User: The target is an anti-sigma factor antagonist from Desulfovibrionaceae.

Target sequence: MGAGWKMESSIDKALIKIIGEVDFTGTPELREEMHDFVKNTAGEVQVDLSELDYLDSSGLASLIELRRILSKEGRSVRIIAVTEQVDRLLNLTQVKSLFGVT

Starting nanobody sequence: QVQLQESGGGLVQPGGSLRLSCAASGFTVRSSPMSWVRQAPGEGREWVSDIDHNRGDTRYADSVKGRFTIARDNVKNTLYLLMDSLKSDDTAVYYCARYEIDVEESTANDYWGQGTQVTVSS

A model of the two together, with the target as the first chain:
């Protein structure tokens, strides 16, 4: 079972999809998988969170860190879809603009 | 240092009411976005309600809307969750959480209390 989440990805689209629940116990592995994946992509990275049922601040920090890493390469990250819980977290913490969410 | 301590849980009959408190120290409840989150045994965590630090706008999960009220008391530095019309599905450990985001440093942290048990039984 691992961390209660899984990641699906598409190199051609530079797309990451995260499914399940992410908290501090699952964040280290998620961070490593995202970092390894984006090394093989170009351009803007798209993140699909439409099946991510739970995200805490450790998971949010990993997404912010991904944005920072990509920004050093002149690249950006955009969250293209969210669940209700994730949308509320992004809105409450006021970080939607970092990820192109309106 | 940031600390959060929940209290006010207990055993209550369906239809009953409880007021949960979250005493905060090391920060001002007015200055931070805060939330109530609950977790029933063997289940994932469920967001219940939150209040932002700017205007104090409140939001509620559909499952509790109209029954629960989030409020803060800036003099006592305490966050509240007023629960009315309780149902068995509301049985859970309730946690308050404070979020700390530093956009310039690209960091995010949350702080949680130890939780307070709410049990609604017939």
């Amino acid at each position: 079972m691992g961390a209660g989440w899984k990641m699906e990805s598409s190199i051609d689209k530079a797309l990451i999809k995260i499914i399940g629940e992410v908290d501090f116990t699952g964040t280290p592995e998620l961070r490593e998988e995202m970092h390894d994946f984006v090394k093989n992509t170009a351009g803007e990275v798209q993140v699909d969170l439409s099946e991510l049922d739970y995200l805490d601040s450790s998971g949010l920090a990993s997404l912010i860190e991904l944005r920072r890493i990509l920004s050093k390469e002149g690249r950006s990250v955009r969250i293209i879809a969210v669940t209700e819980q994730v949308d509320r977290l992004l809105n409450l913490t006021q970080v939607k603009s970092l990820f192109g969410v309106t | 240092q940031v600390q959060l301590q929940e209290s006010g849980g207990g055993l209550v009959q369906p239809g009953g009411s409880l007021r949960l408190s979250c005493a905060a120290s090391g920060f001002t409840v007015r200055s931070s976005p805060m939330s109530w989150v609950r977790q029933a045994p063997g289940e994932g965590r469920e967001w219940v309600s939150d209040i932002d630090h700017n205007r104090g706008d409140t939001r509620y999960a559909d499952s509790v809307k109209g029954r629960f009220t989030i409020a803060r008391d800036n003099v006592k530095n305490t966050l509240y969750l007023l629960m009315d019309s309780l149902k068995s599905d509301d049985t859970a450990v309730y946690y308050c959480a404070r979020y700390e985001i530093d956009v310039e440093e690209s960091t995010a942290n949350d702080y949680w209390g130890q939780g307070t048990q709410v049990t609604v039984s017939s």

Advisor: Every structure and outcome here comes from computational prediction, with nothing measured in an assay.

User: Numbering each chain sequentially, what does Asp52Thr in the nanobody's CDR2 do?

Advisor: This mutant ranks better than the start and becomes the template, the design on which further substitutions are made and judged. The starting nanobody cannot be placed reliably on the target, whereas the mutant can, with Thr52 resting against target Leu92. A small, uncharged side chain bearing a methyl group probably suits that leucine better than a carboxylate does.

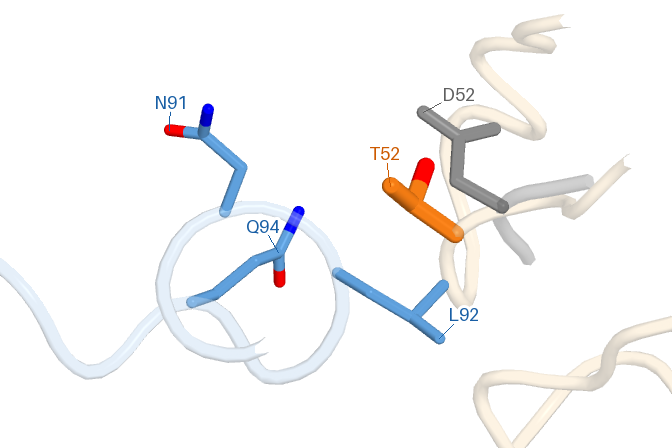
Asp52Thr is shown with the old side chain in gray, the new one in orange, and target Asn91, Leu92 and Gln94 in blue. Only one of the repeated predictions is pictured each time, with dashes for its possible hydrogen bonds; the discussion ignores those that don't recur across predictions.

User: What about Ser106Lys in CDR3?

Advisor: It ranks far worse than the template. Ser106 lies against target Ile64 and Glu65, and with lysine there is no dependable binding pose. Although lysine could in principle pair with that glutamate, it may be too long for the space.

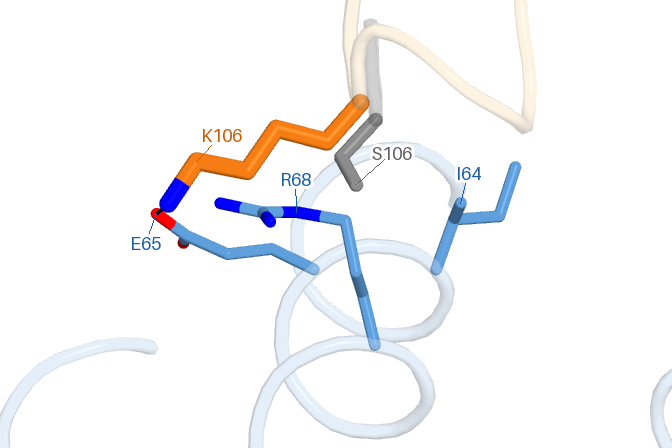
Ser106Lys appears beside target Ile64, Glu65 and Arg68.

User: How do Pro33His in CDR1 and Tyr99Met in CDR3 fare together?

Advisor: The pair is predicted to be very harmful. Both original residues touch target Leu92, and the mutant has no convincing placement. Disturbed packing around the leucine is a plausible cause, but neither substitution can be blamed individually.

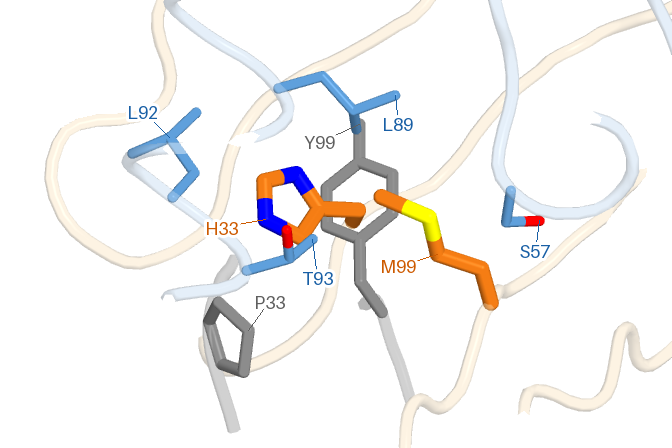
Pro33His and Tyr99Met are drawn with target Ser57, Leu89, Leu92 and Thr93.

User: And Asp50Val in CDR2?

Advisor: This ranks much worse. Asp50 also contacts target Leu92, and with valine the complex becomes uncertain. A hydrophobic replacement is therefore no automatic gain beside a leucine. The contacts do not reveal why aspartate is preferred.

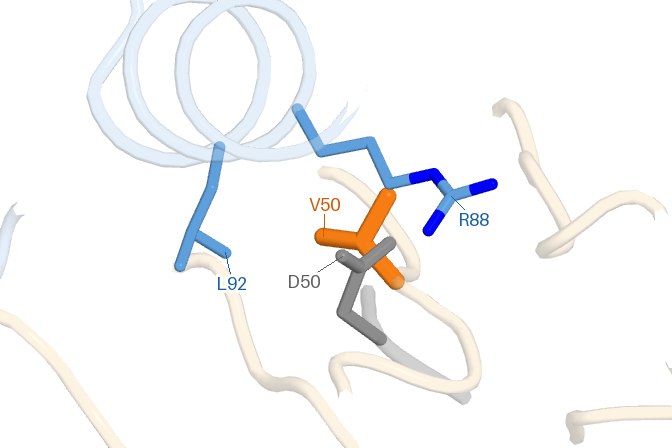
Asp50Val is seen with target Arg88 and Leu92.

User: What happens with Thr52Met?

Advisor: The mutant ranks worse, so Thr52 stays. Methionine gives up the contact with target Leu92 and only grazes Asn91. Elsewhere, binder Pro33 reaches target Gln94 and binder Tyr99 reaches target Leu89 and Thr93, but binder Asp110 loses a backbone hydrogen bond to target Ser57. The longer side chain may shift how the nanobody sits.

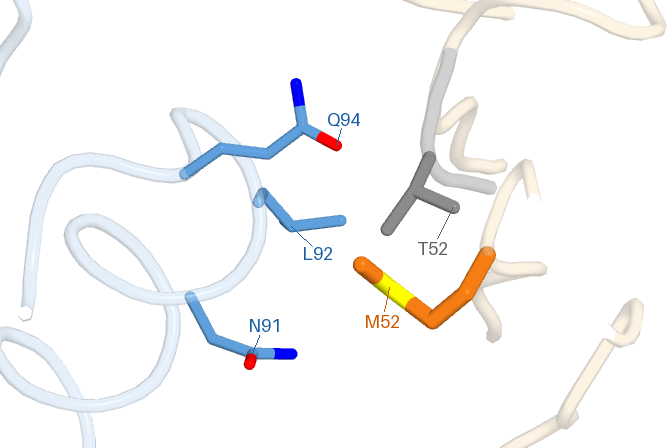
Thr52Met is shown near target Asn91, Leu92 and Gln94.

User: What does Pro33Ala do?

Advisor: It is predicted to be harmless, ranking about level with the template, which keeps its proline. Alanine preserves the contact with target Leu92, and binder Ser106 gains a hydrogen bond to target Arg68. A small nonpolar side chain seems sufficient at position 33.

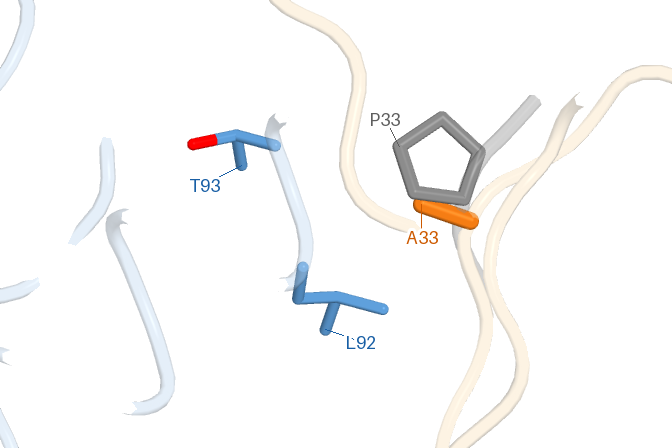
Pro33Ala appears with target Leu92 and Thr93.

User: How does Tyr99Phe compare?

Advisor: It ranks worse. Phenylalanine leans on target Leu92 just as tyrosine does, so the contacts leave the drop unexplained. The only chemical difference is the hydroxyl, which presumably contributes something to the interface or the loop's shape.

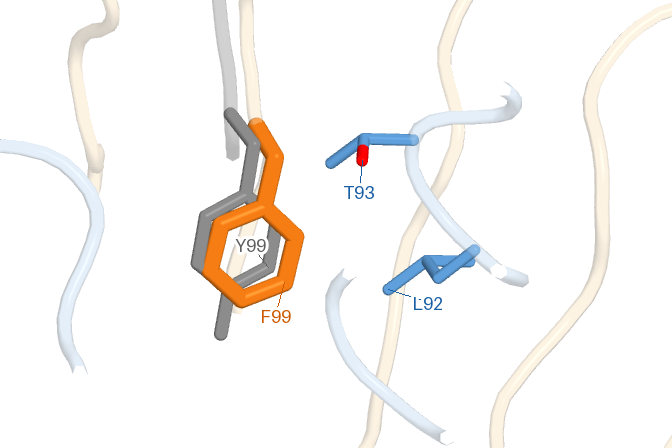
Tyr99Phe is drawn beside target Leu92 and Thr93.

User: What is the prediction for Ser106Arg?

Advisor: Arginine is predicted to be strongly harmful. Where serine fits against target Ile64 and Glu65, this mutant finds no reliable arrangement. The result echoes lysine and suggests that length, positive charge or both are unwelcome, perhaps because target Arg68 is nearby.

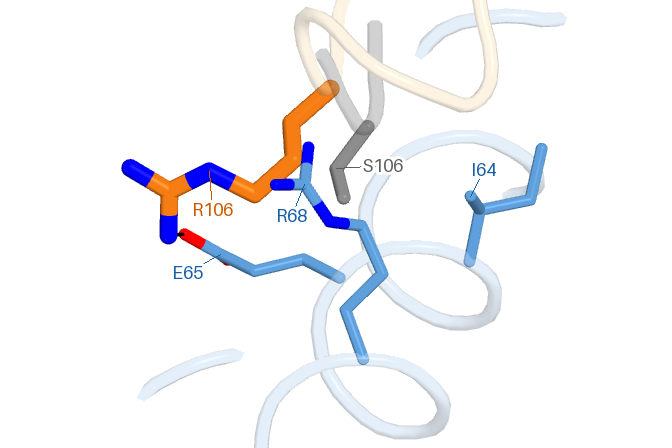
Ser106Arg is shown with target Ile64, Glu65 and Arg68.

User: And Ile101Tyr with Asp110Trp, both in CDR3?

Advisor: Together they rank far worse. In the template, Ile101 touches target Thr93, while Asp110 hydrogen-bonds to target Ser57 despite lying near the like charge of target Asp56. With the two aromatics, the nanobody's position is unresolved. Crowding or lost hydrogen bonds could be responsible, and the two effects cannot be separated.

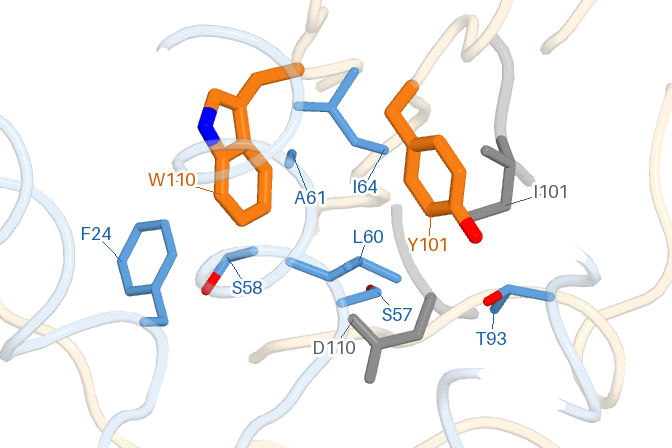
Ile101Tyr and Asp110Trp appear among target residues including Ser57, Leu60, Ile64 and Thr93.

User: What about Ala108Thr in CDR3?

Advisor: That mutant ranks much worse. Ala108 sits against Ser57 and Ala61 on a target helix, and threonine leaves no trustworthy pose. One possibility is that its hydroxyl is poorly accommodated in this close-packed spot.

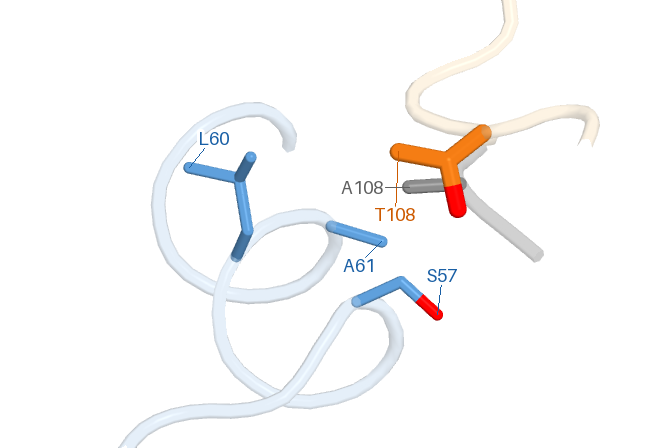
Ala108Thr is seen beside target Ser57, Leu60 and Ala61.

User: How does His53Ser in CDR2 fare?

Advisor: The ranking is essentially unchanged, and the template keeps His53. Serine retains a hydrogen bond to target Gln94 but lacks the ring's packing against it, while binder Tyr99 adds contacts with target Leu89 and Thr93. The ring appears dispensable.

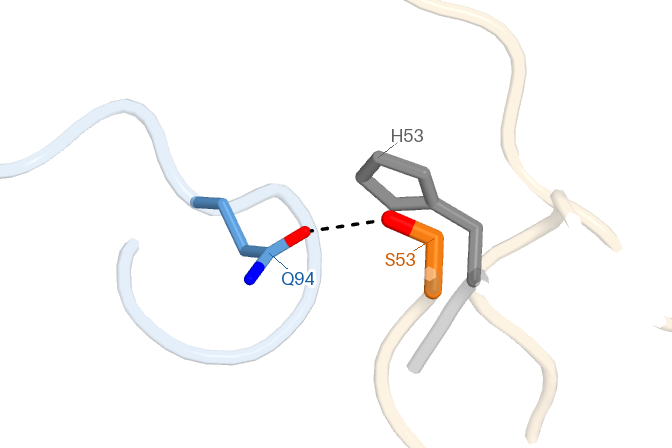
His53Ser is drawn with target Gln94.

User: What comes of combining Asp50Phe and Ser106Asp?

Advisor: The combination is predicted to be very harmful. It alters both the contact of Asp50 with target Leu92 and that of Ser106 with target Ile64 and Glu65, and no credible complex emerges. Since changing position 50 alone can be damaging, this does not establish whether position 106 tolerates a negative charge.

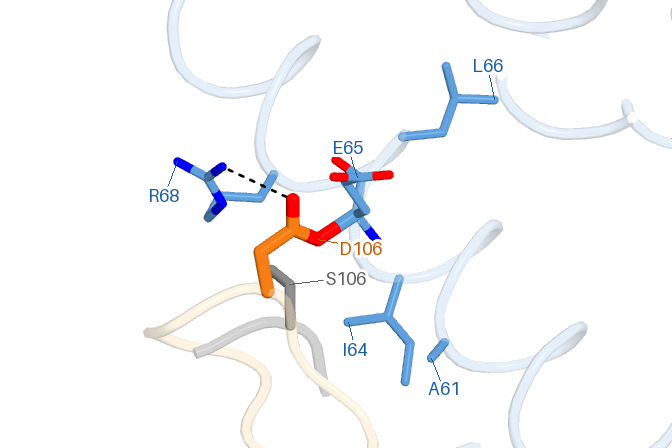
Ser106Asp is shown among target residues including Ile64, Glu65 and Arg68.

User: What does Ile101Val do?

Advisor: It ranks better, and Val101 joins Thr52 in the template. Valine keeps the contact with target Thr93, while binder Tyr99 gains target Leu89 and binder Ala108 gains target Leu60. Removing one carbon while staying branched and hydrophobic may let CDR3 settle closer to the helices.

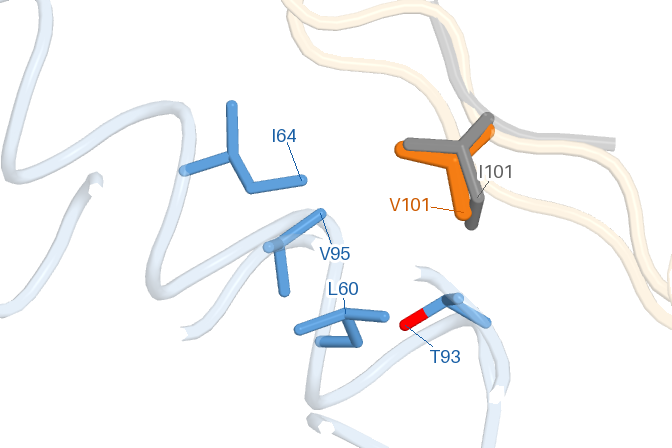
Ile101Val appears with target Leu60, Ile64, Thr93 and Val95.

User: How about Ala108Val together with Asp110Glu?

Advisor: The pair is predicted to be helpful, and both enter the template. Val108 covers the same target residues as alanine: Ser57, Leu60 and Ala61. Glu110 still touches and hydrogen-bonds to target Ser57, though the backbone hydrogen bond is gone. Farther away, binder Arg59 forms a salt bridge with target Asp87, binder Ser35 meets target Leu92, and packing on target Gln94 passes from binder His53 to Pro33.

Neither substitution can take the credit alone. Valine is about the size of threonine, which hints that polarity was the trouble with Ala108Thr, but positions 101 and 110 also differ between those mutants.

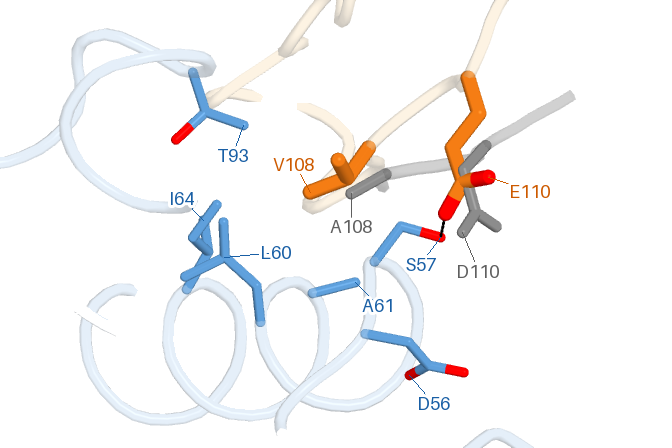
Ala108Val and Asp110Glu are drawn with target residues including Asp56, Ser57, Leu60 and Ala61.

User: And Ser31Asn in CDR1?

Advisor: It ranks about the same and is not carried forward. Ser31 has no consistent contact with the target, and asparagine merely brushes target Gln94, as might be expected at the rim of an interface.

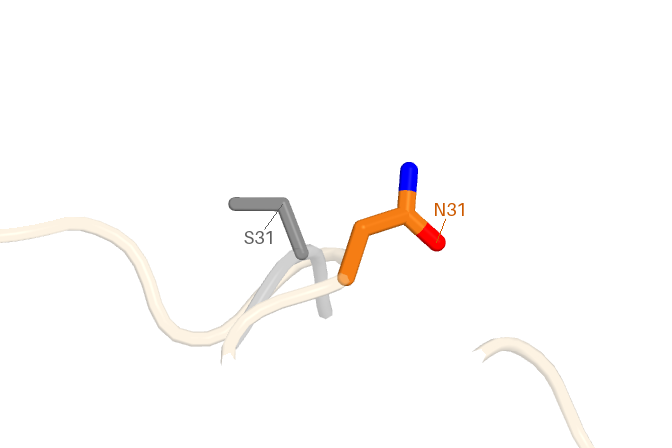
Ser31Asn is shown with no target residue close enough to draw.

User: What happens with Tyr99Gln?

Advisor: This mutant ranks far worse, so tyrosine stays. Tyr99 spans target Leu89, Leu92 and Thr93 in the template, whereas glutamine reaches only the threonine. A flexible polar side chain is probably a poor replacement for a broad ring against two leucines.

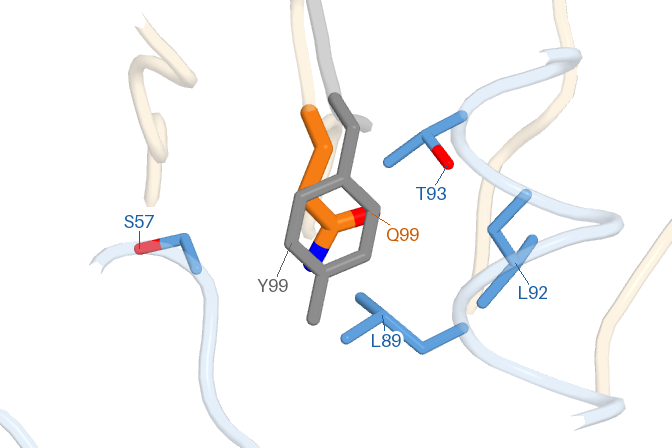
Tyr99Gln appears with target Ser57, Leu89, Leu92 and Thr93.

User: Which design ranks best overall?

Advisor: The template carrying Asp52Thr, Ile101Val, Ala108Val and Asp110Glu does. It ranks far better than the start, and its interface is predicted with confidence.

Its sequence is: QVQLQESGGGLVQPGGSLRLSCAASGFTVRSSPMSWVRQAPGEGREWVSDITHNRGDTRYADSVKGRFTIARDNVKNTLYLLMDSLKSDDTAVYYCARYEVDVEESTVNEYWGQGTQVTVSS

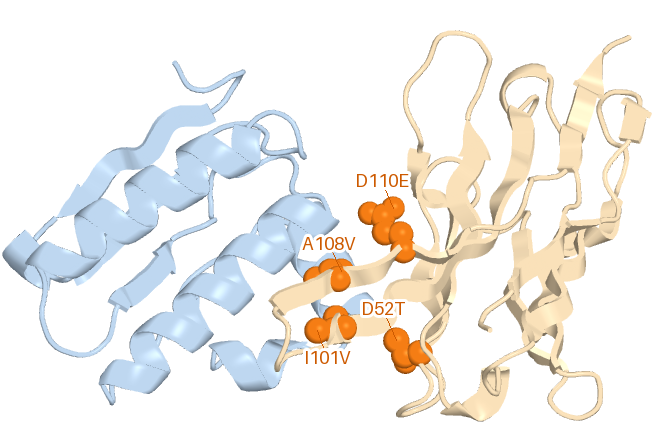
The whole final complex is shown with the target in pale blue, the binder in pale orange, and side chains that differ from the start as orange spheres.

User: What does this target want from a binder?

Advisor: The predictions favor close packing on two helical patches. The first centers on target Leu92, surrounded by binder Pro33, Ser35, Asp50 and Tyr99. Tyrosine, hydroxyl included, is preferred at 99 and aspartate at 50, while either proline or alanine serves at 33. Threonine outranks aspartate and methionine at 52, although it is not among the final design's main contacts. Alongside, binder Trp47 and Arg59 lie against target Arg88, and Arg59 pairs with target Asp87, though no mutant tests those two binder positions.

The second patch runs from target Ser57 to Arg68 and is covered by CDR3. Here the predictions favor a small serine at binder position 106, and nonpolar valine at 108 combined with a hydrogen-bonding glutamate at 110. Binder Glu104 adds a backbone hydrogen bond to target Arg68. Between the patches, a compact hydrophobic Val101 suits target Thr93 and Val95, while binder Val103 meets target Leu98.

Binder positions 31 and 53 tolerate the polar replacements tried. The predictions argue against long, positively charged residues at 106, threonine at 108, valine at 50, paired bulky aromatics at 101 and 110, and giving up the tyrosine at 99.